# Interface substitutions in a minibinder against a Gfo/Idh/MocA family oxidoreductase

A histidine at the end of a helical run of aromatic residues was the most distinctive feature of the site on the target, a Gfo/Idh/MocA family oxidoreductase from Bacillota. Its ring offered both a surface for packing and a hydrogen-bonding partner.

Target sequence, possibly a single domain of the protein: MEVIIMNVGFIGAGKVGCSFGKYFQEHKIQVTGFYSKSEDSSLAASNFTSSKQYLNLRELVDENDTIFITTPDGQIQEVWQKIKNYQIKNKLICHCSGAISSDIFSNIQDYGAYGYSVHPMFSISDKYNSYKKLKKSFIT

Starting design, a 66-residue helical minibinder: NEEEEEDEEFLRRVMSRLGIDPSRLKTPPHYRLIAIELLIGLMEEGDEELAREVVEAVNRILRRRQ

Folding the sequences together gives this model.
């Protein structure tokens, strides 16, 4: 029985978002889908991960307990300013910039939400690709 | 309960292994954030089996709290 306990939606549909999406899926975290200003990008990401293409940002936020912002650094504040006004109580809001702290999510505690900055010591995309290659080699 | 205590102790051990303060398990948003941090840390170490065990433990805890 698949009870959805922990799920993740991505704001940003580039290589980083897709790589986290695949990695999370392989470890039984549900990835519901991707939103992007570029509908071509979110469609490609949803196809790559067999998940939903979100065309409405509020819908993505409403459906997920964890939100990953994988947009370029210059867009993270803009995304926060939009979604902070949605129903975000008890949600975990993450971004993937090593140069920006979670303090970019100004006043997040006033909304009852939680912020986190992912500080990867590696290229998630390179590691994911290497994992796929090794898995094929060992399984065959 | 006893099952949840076992899962929490397991998570604390993994947190300690990765240099994450185990007392943070008590800090909201508790298990979701910790699951993500541990999963990313174990990915860096290449321990895929332990990564799955971490997520399974978190899911058990979250399911019991519904």
């Amino acid at each position: 029985m698949e009870v959805i306990i922990m799920n993740v939606g991505f704001i940003g549909a580039g290589k980083v978002g897709c790589s986290f999406g695949k990695y999370f899926q392989e470890h039984k975290i549900q990835v519901t889908g991707f939103y992007s200003k570029s509908e071509d990008s979110s469609l490609a990401a949803s196809n790559f991960t067999s998940s939903k293409q979100y065309l409405n940002l509020r819908e993505l936020v409403d459906e997920n307990d964890t939100i990953f912002i994988t947009t370029p650094d210059g867009q993270i504040q803009e995304v926060w300013q939009k979604i902070k006004n949605y129903q975000i109580k008890n949600k975990l809001i993450c971004h993937c910039s090593g140069a920006i702290s979670s303090d970019i999510f100004s006043n997040i505690q006033d909304y009852g939400a939680y912020g986190y900055s992912v500080h990867p010591m590696f290229s998630i995309s390179d590691k994911y690709n290497s994992y796929k290659k090794l898995k094929k080699s060992f399984i065959t | 309960n006893e099952e949840e205590e076992e899962d929490e102790e397991f998570l604390r051990r993994v947190m300690s292994r990765l240099g994450i303060d185990p007392s943070r398990l008590k800090t909201p948003p508790h298990y979701r954030l910790i699951a993500i941090e541990l999963l990313i840390g174990l990915m860096e170490e290449g321990d895929e089996e332990l990564a799955r065990e971490v997520v399974e433990a978190v899911n058990r805890i979250l399911r019991r709290r519904q």

All structures and binding effects described here were computed, and none was measured. Each mutant was built on the running best and compared with it. Substituted residues always belong to the binder, and the partners they contact belong to the target.

## 1. E48D/R52I

In the binder's third helix, Glu48 hydrogen-bonded to target His27, which Arg52 only grazed. With E48D/R52I in place, predicted binding rose, and the mutant became the running best. Asp48 kept the hydrogen bond and also packed against His27, while Ile52 lay against target His27 and Lys28. Closer packing around the histidine probably helped, although the contributions of the two substitutions could not be separated.

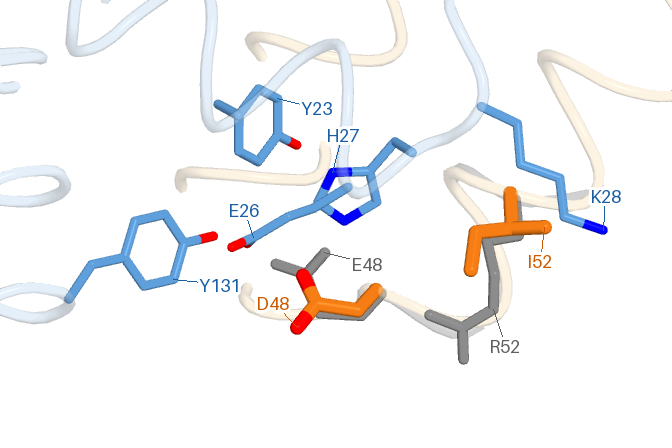
E48D/R52I near target Tyr23, His27 and Lys28, with old side chains in gray, new ones in orange and target residues in blue. Here and below, any dashes link polar atoms that lie close in one sampled model; a bond that most other predictions lack is treated as absent in the text.

## 2. T27N/L39A/I40L

Binder Thr27 lay in a loop without a stable partner. In the second helix, Leu39 contacted target Tyr23, Phe24, His27 and Ile29, and Ile40 contacted Phe20, Val118 and Pro120. For T27N/L39A/I40L, a sharp drop in predicted binding was noted. Ala39 held none of the leucine's contacts, Leu40 kept only Val118, and binder Met43 lost packing as well. Truncating Leu39 to a methyl group plausibly left a hydrophobic gap, although it was not tested alone.

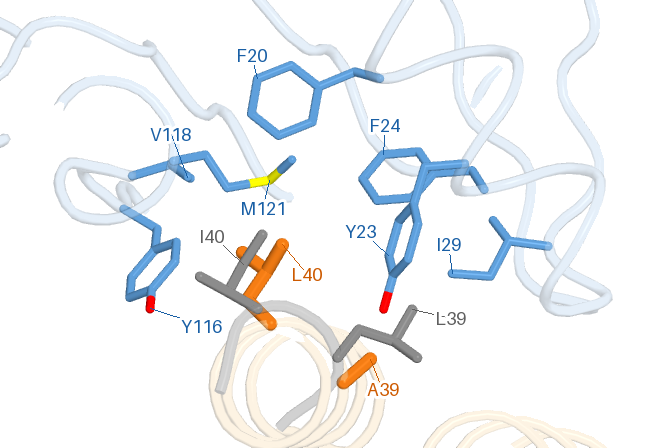
L39A and I40L with target Phe20, Tyr23, Phe24, Ile29 and Val118.

## 3. I40V/D48S

This mutant shortened Ile40, which rested on target Phe20, Val118 and Pro120, and Asp48, which bonded to and packed against His27. I40V/D48S appeared inconsequential for predicted binding and was not retained. Val40 touched only Val118, Ser48 preserved the hydrogen bond, and binder Met43 exchanged target Lys127 for Phe20. The methionine may have compensated for the smaller valine, and a neutral hydroxyl seemed an adequate partner for the histidine.

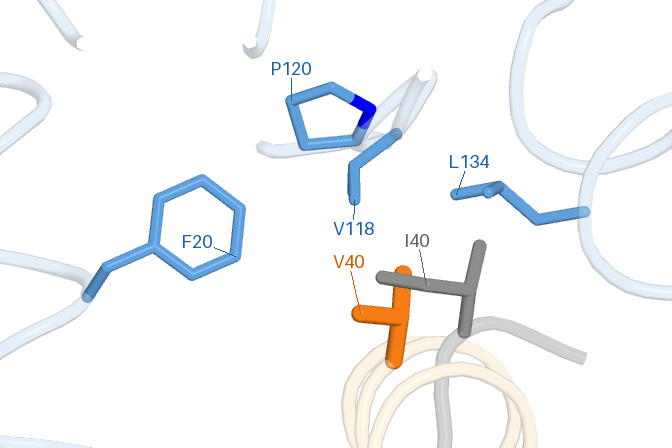
I40V beside target Phe20, Val118, Pro120 and Leu134.

## 4. I36E/A51D

Acidic residues replaced Ile36, which sat against target Met6 and Phe68, and Ala51, which sat against His27. Predicted binding after I36E/A51D was much weaker. The mutant could not be placed reliably on the target, so its contacts were unknown. Burying carboxylates where nonpolar side chains had packed would probably carry a large desolvation cost.

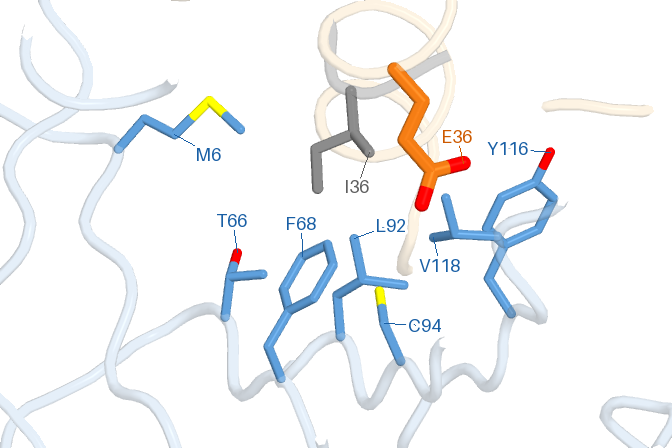
I36E laid onto the earlier design's pose, among target Met6, Phe68, Leu92 and Val118.

## 5. A35F/V55N

Ala35 in the binder's second helix touched target Met6, and Val55 in the third touched Lys28 and Ile29. The computed outcome of A35F/V55N was a large loss of binding. Phe35 reached both Met6 and Ile29, and Asn55 hydrogen-bonded to the target His27 backbone. However, binder Ile52 lost its packing, and binder Glu56 lost a salt bridge to Lys28. The bulky ring, the polar amide or both may have unseated the third helix.

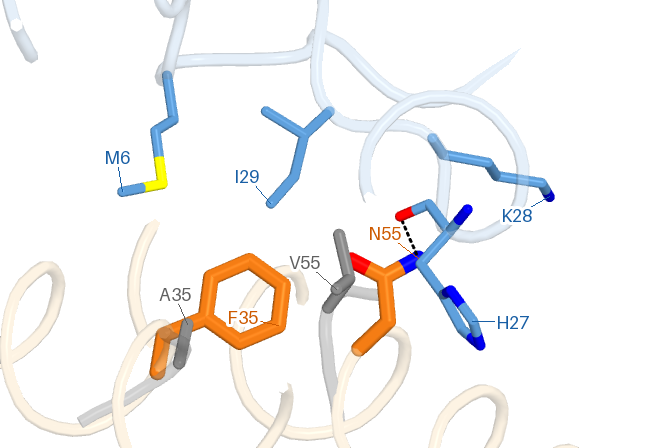
A35F/V55N with target Met6, His27, Lys28 and Ile29.

## 6. P29M/Q66L

Pro29, near the start of the second helix, rested on target Tyr114, while the terminal Gln66 brushed Ile5. Given P29M/Q66L, the binder was expected to bind less well. Met29 added contacts with target Asn90 and Leu92, but Leu66 found no lasting partner. Binder Leu62 also left Ile5, and binder Glu56 lost its salt bridge. These losses along the third helix, or the loss of proline's rigidity, may have outweighed the added packing.

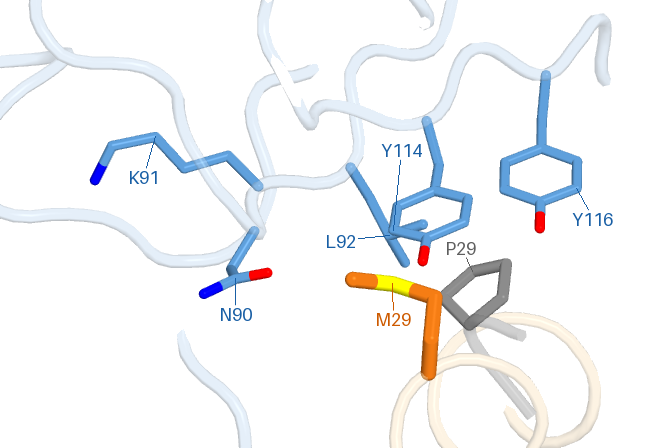
P29M near target Asn90, Leu92 and Tyr114.

## 7. L42F/E44S/N59K

Binder Leu42 only skimmed target Tyr23, as Asn59 did Ile5, Met6 and Lys28. Glu44 hydrogen-bonded to the target Met121 backbone and packed against Met121 and Phe122. With L42F/E44S/N59K in place, modelled binding rose, and all three substitutions were carried forward.

The binder shifted, with Phe42 against target Tyr128 and Lys59 hydrogen-bonded to the Lys28 backbone. Ser44 made no persistent contact, while binder Arg32 gained a bond to the Ile5 backbone and binder Ile40 reached Phe24. Aromatic packing and the longer reach of lysine plausibly favored the new position, but no single substitution could be credited.

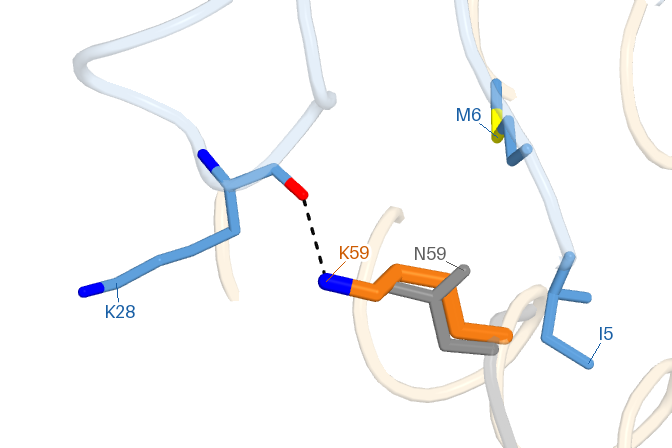
N59K near target Ile5, Met6 and Lys28, with the old binder laid onto the new pose.

## 8. T27Y/P29R/L50Y

In the running best, Thr27 grazed target Tyr114, Pro29 contacted Asn90 and Tyr114, and Leu50 in the third helix contacted Tyr131. A decline in predicted binding was noted for T27Y/P29R/L50Y. The binder moved, Arg29 kept only Tyr114, and neither new tyrosine engaged the target steadily. Other contacts were both gained and lost, so the cause was uncertain, though losing the Leu50 packing may have contributed.

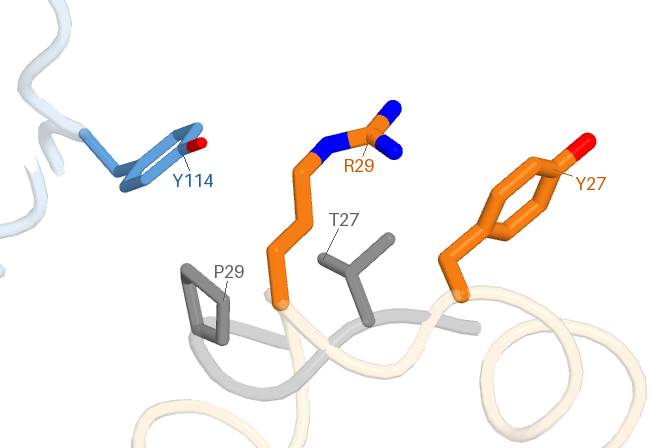
T27Y and P29R beside target Tyr114, with the old binder superimposed on the new pose.

## 9. D47W/L50Y

Asp47, in the loop between the binder's second and third helices, hydrogen-bonded to and packed against target Tyr128, while Leu50 touched Tyr131. D47W/L50Y appeared highly detrimental to predicted binding. In an altered pose, Trp47 scarcely reached Tyr128, Tyr50 again lacked a stable partner, and binder Glu45 lost its hold on Tyr128. The large rings probably fitted this pair of target tyrosines less well than the smaller residues had.

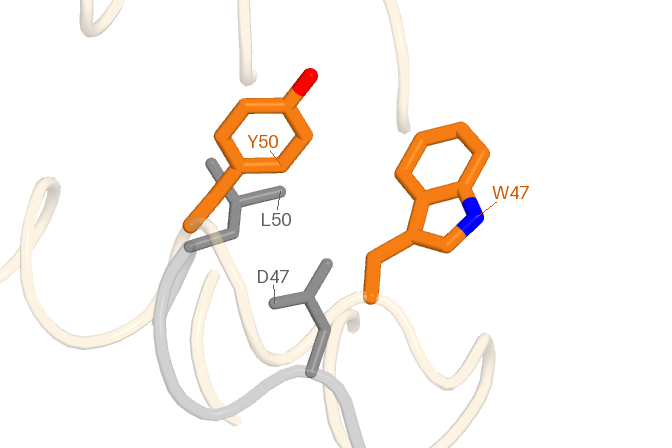
D47W/L50Y, with the old binder laid onto the new pose.

## 10. I34A/I40L

In the second helix, Ile34 had no regular contact with the target, whereas Ile40 lay among target Phe20, Phe24, Phe68 and Val118. Computed binding after I34A/I40L was stronger, making this mutant the running best.

Leu40 kept those partners and added Pro120, while Ala34 stayed out of contact. Binder His30 gained a hydrogen bond to target Tyr116, and binder Glu37 moved from Tyr116 to Val118. Leucine's shape may have suited the pocket better, although an indirect effect of Ala34 could not be excluded. I40L had also been part of mutant 2, but there it lacked the neighboring Leu39 and preceded the shift in pose.

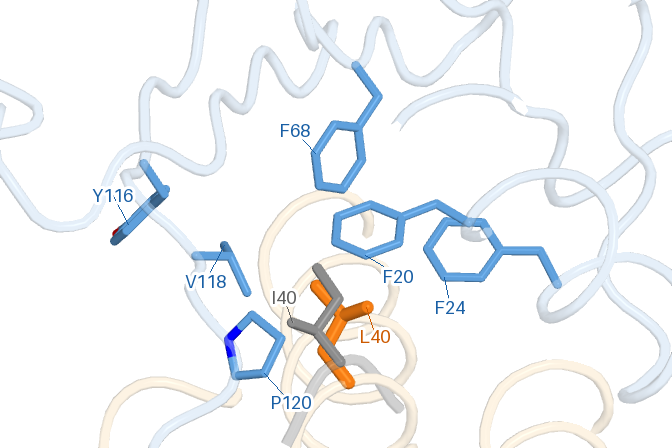
I40L among target Phe20, Phe24, Phe68, Val118 and Pro120.

## 11. L40Y/F42E/R63Y

Binder Leu40 occupied the phenylalanine-lined pocket, Phe42 lay on target Tyr128, and Arg63 touched Ile5. The predicted outcome of L40Y/F42E/R63Y was a large loss of binding. In a shifted pose, Tyr40 hydrogen-bonded to the target His119 backbone and kept Val118 but no longer met the phenylalanines. Glu42 lost Tyr128, while Tyr63 packed against target Val3 and Ile5. Tyrosine was probably too large or polar for the pocket, and glutamate a poor replacement for an aromatic face.

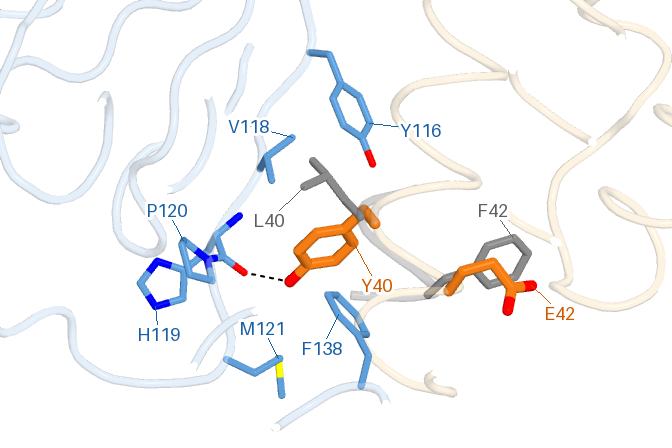
L40Y and F42E with target Val118, His119 and Pro120, the old binder being laid onto the new pose.

## 12. R13A/L39N/R63H

Arg13 in the binder's first helix touched target Thr140, Leu39 packed against Tyr23, His27 and Ile29, and Arg63 touched Ile5. Given R13A/L39N/R63H, the binder was predicted to bind more weakly. Ala13 lost its contact and His63 barely reached Ile5. Asn39 kept the backbone hydrogen bond to Tyr23 but none of the packing. Reduced nonpolar contact across these positions was the likely cause.

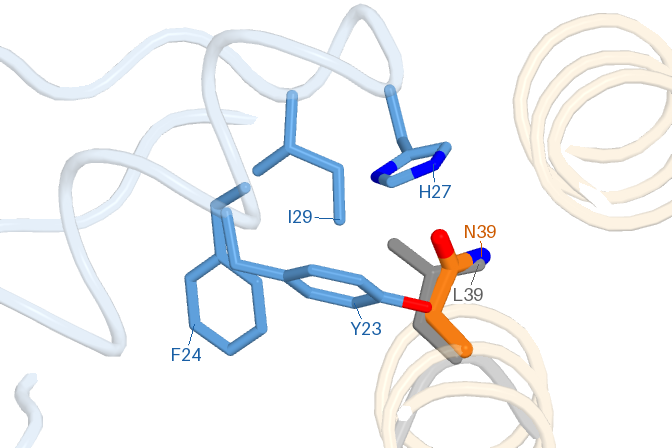
L39N with target Tyr23, Phe24, His27 and Ile29.

## 13. E37D/I52V

Binder Glu37, which rested on target Val118, and Ile52, which rested on His27, were each shortened by one carbon. With E37D/I52V in place, predicted binding fell. Val52 contacted His27 and Lys28, and Asp37 hydrogen-bonded to target Tyr116. Binder His30 lost its own bond to that tyrosine, and binder Leu40 lost Phe68 and Pro120. The aspartate may have competed with His30 and loosened the neighboring pocket, but its effect was not isolated.

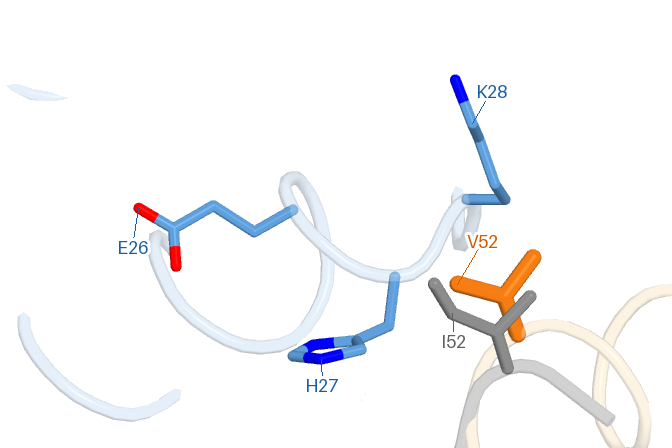
I52V beside target Glu26, His27 and Lys28.

## 14. L39V/L62D

Leu39 lay against target Tyr23, His27 and Ile29, and Leu62, late in the third helix, lay against Ile5. For L39V/L62D, a steep fall in computed binding was noted. The pose changed, and Val39 retained Tyr23 and His27 but lost Ile29. Asp62 still touched Ile5 but sat close to target Asp65. Repulsion between the carboxylates probably compounded the shorter reach of valine.

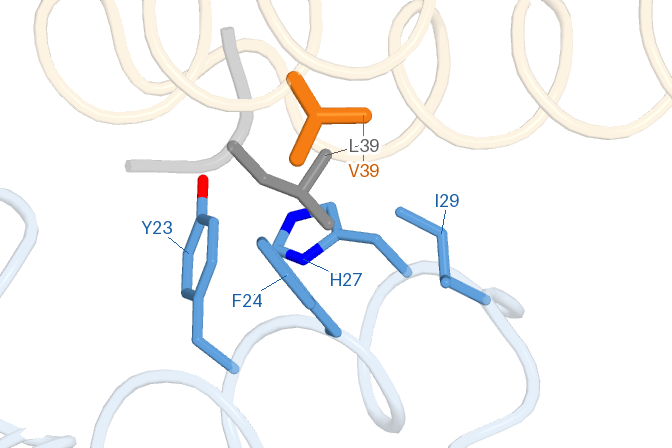
L39V near target Tyr23, Phe24, His27 and Ile29, with the old binder superimposed on the new pose.

## 15. R32H/L40M

Binder Arg32 formed a salt bridge with target Asp65, bonded to the Ile5 backbone and packed against Met6, while Leu40 filled the hydrophobic pocket. R32H/L40M appeared detrimental to modelled binding. His32 still touched Met6 and Asp65 but made neither polar interaction, and Met40 lost target Phe68 and Pro120. Histidine probably lacked the necessary length and charge, and the flexible methionine may have filled the pocket less snugly.

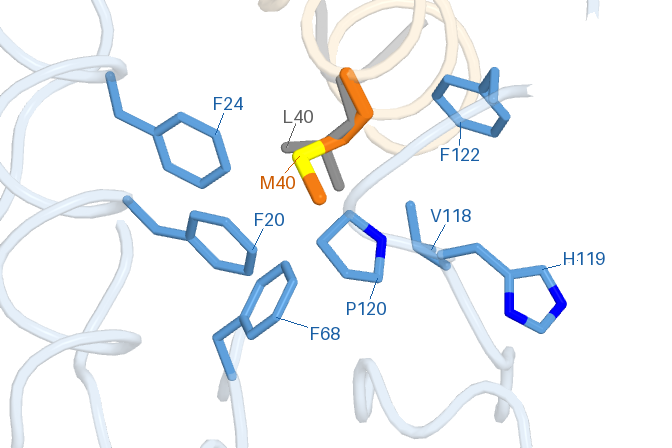
L40M among target Phe20, Phe24, Phe68, Val118 and Pro120.

## 16. R32K/F42K/D47S

Binder Arg32 linked target Asp65 with the Ile5 backbone, while Phe42 packed against target Tyr128 and Asp47 hydrogen-bonded to it. Predicted binding after R32K/F42K/D47S was much weaker. The binder shifted, and Lys32 kept the salt bridge but not the backbone bond. Neither Lys42 nor Ser47 held on to Tyr128. Releasing that tyrosine probably contributed, as may the exchange of arginine's branched, hydrogen-bonding tip for a single amine.

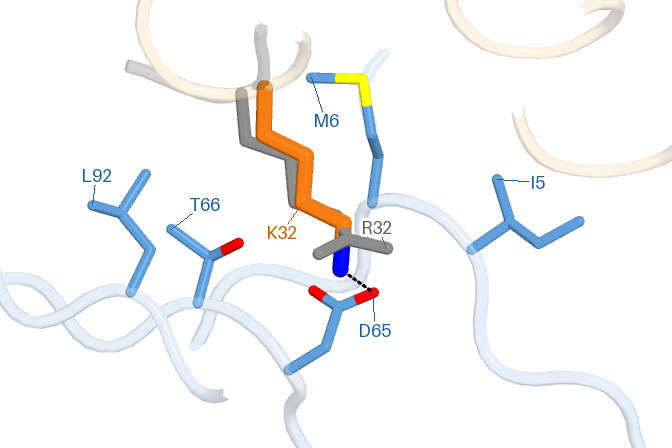
R32K near target Ile5, Met6 and Asp65, with the old binder laid onto the new pose.

## The resulting design

The overall best was mutant 10, which had accumulated E48D/R52I, L42F/E44S/N59K and I34A/I40L. It was predicted to bind far better than the starting design, and its interface was modelled with confidence.

Final sequence: NEEEEEDEEFLRRVMSRLGIDPSRLKTPPHYRLAAIELLLGFMSEGDDELAIEVVEAVKRILRRRQ

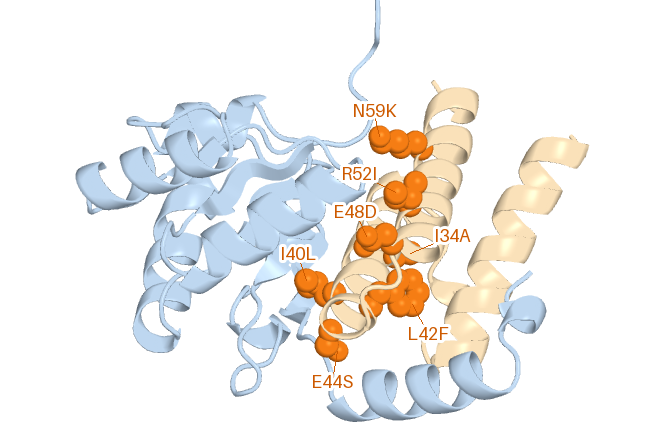
The final complex, with the target in pale blue, the binder in pale orange and side chains that differ from the start as orange spheres.

## What the predictions favored

The predictions favored an aliphatic core on the binder's second helix. Ile36 lay against target Met6, Phe24 and Phe68, Leu39 against Tyr23, His27 and Ile29, and Leu40 in the pocket between the phenylalanines, Val118 and Pro120. Binder Met43 extended this face over target Phe20 and Tyr23. Position 40 also accommodated isoleucine and, in an earlier pose, valine.

Around the core, the favored binder had an arginine at 32 to engage target Asp65 and the Ile5 backbone, a proline at 29 on Tyr114, and a histidine at 30 bonded to Tyr116. Target Tyr128 was best served by an aromatic ring at 42 and an aspartate at 47. Target His27 suited a short hydrogen-bonding residue at 48, with nonpolar residues at 51, 52 and 55 covering it and the adjoining loop. Binder Lys59 reached the target Lys28 backbone, and binder Leu62 covered Ile5.

Because every mutant combined substitutions, the features to avoid remained inferences. The predictions disfavored shortening binder Leu39, placing tyrosine or methionine at 40, and introducing large rings at 35, 47 or 50. They also disfavored charged or polar residues at the packing positions 36, 42, 51 and 55, and an acid at 62 beside target Asp65.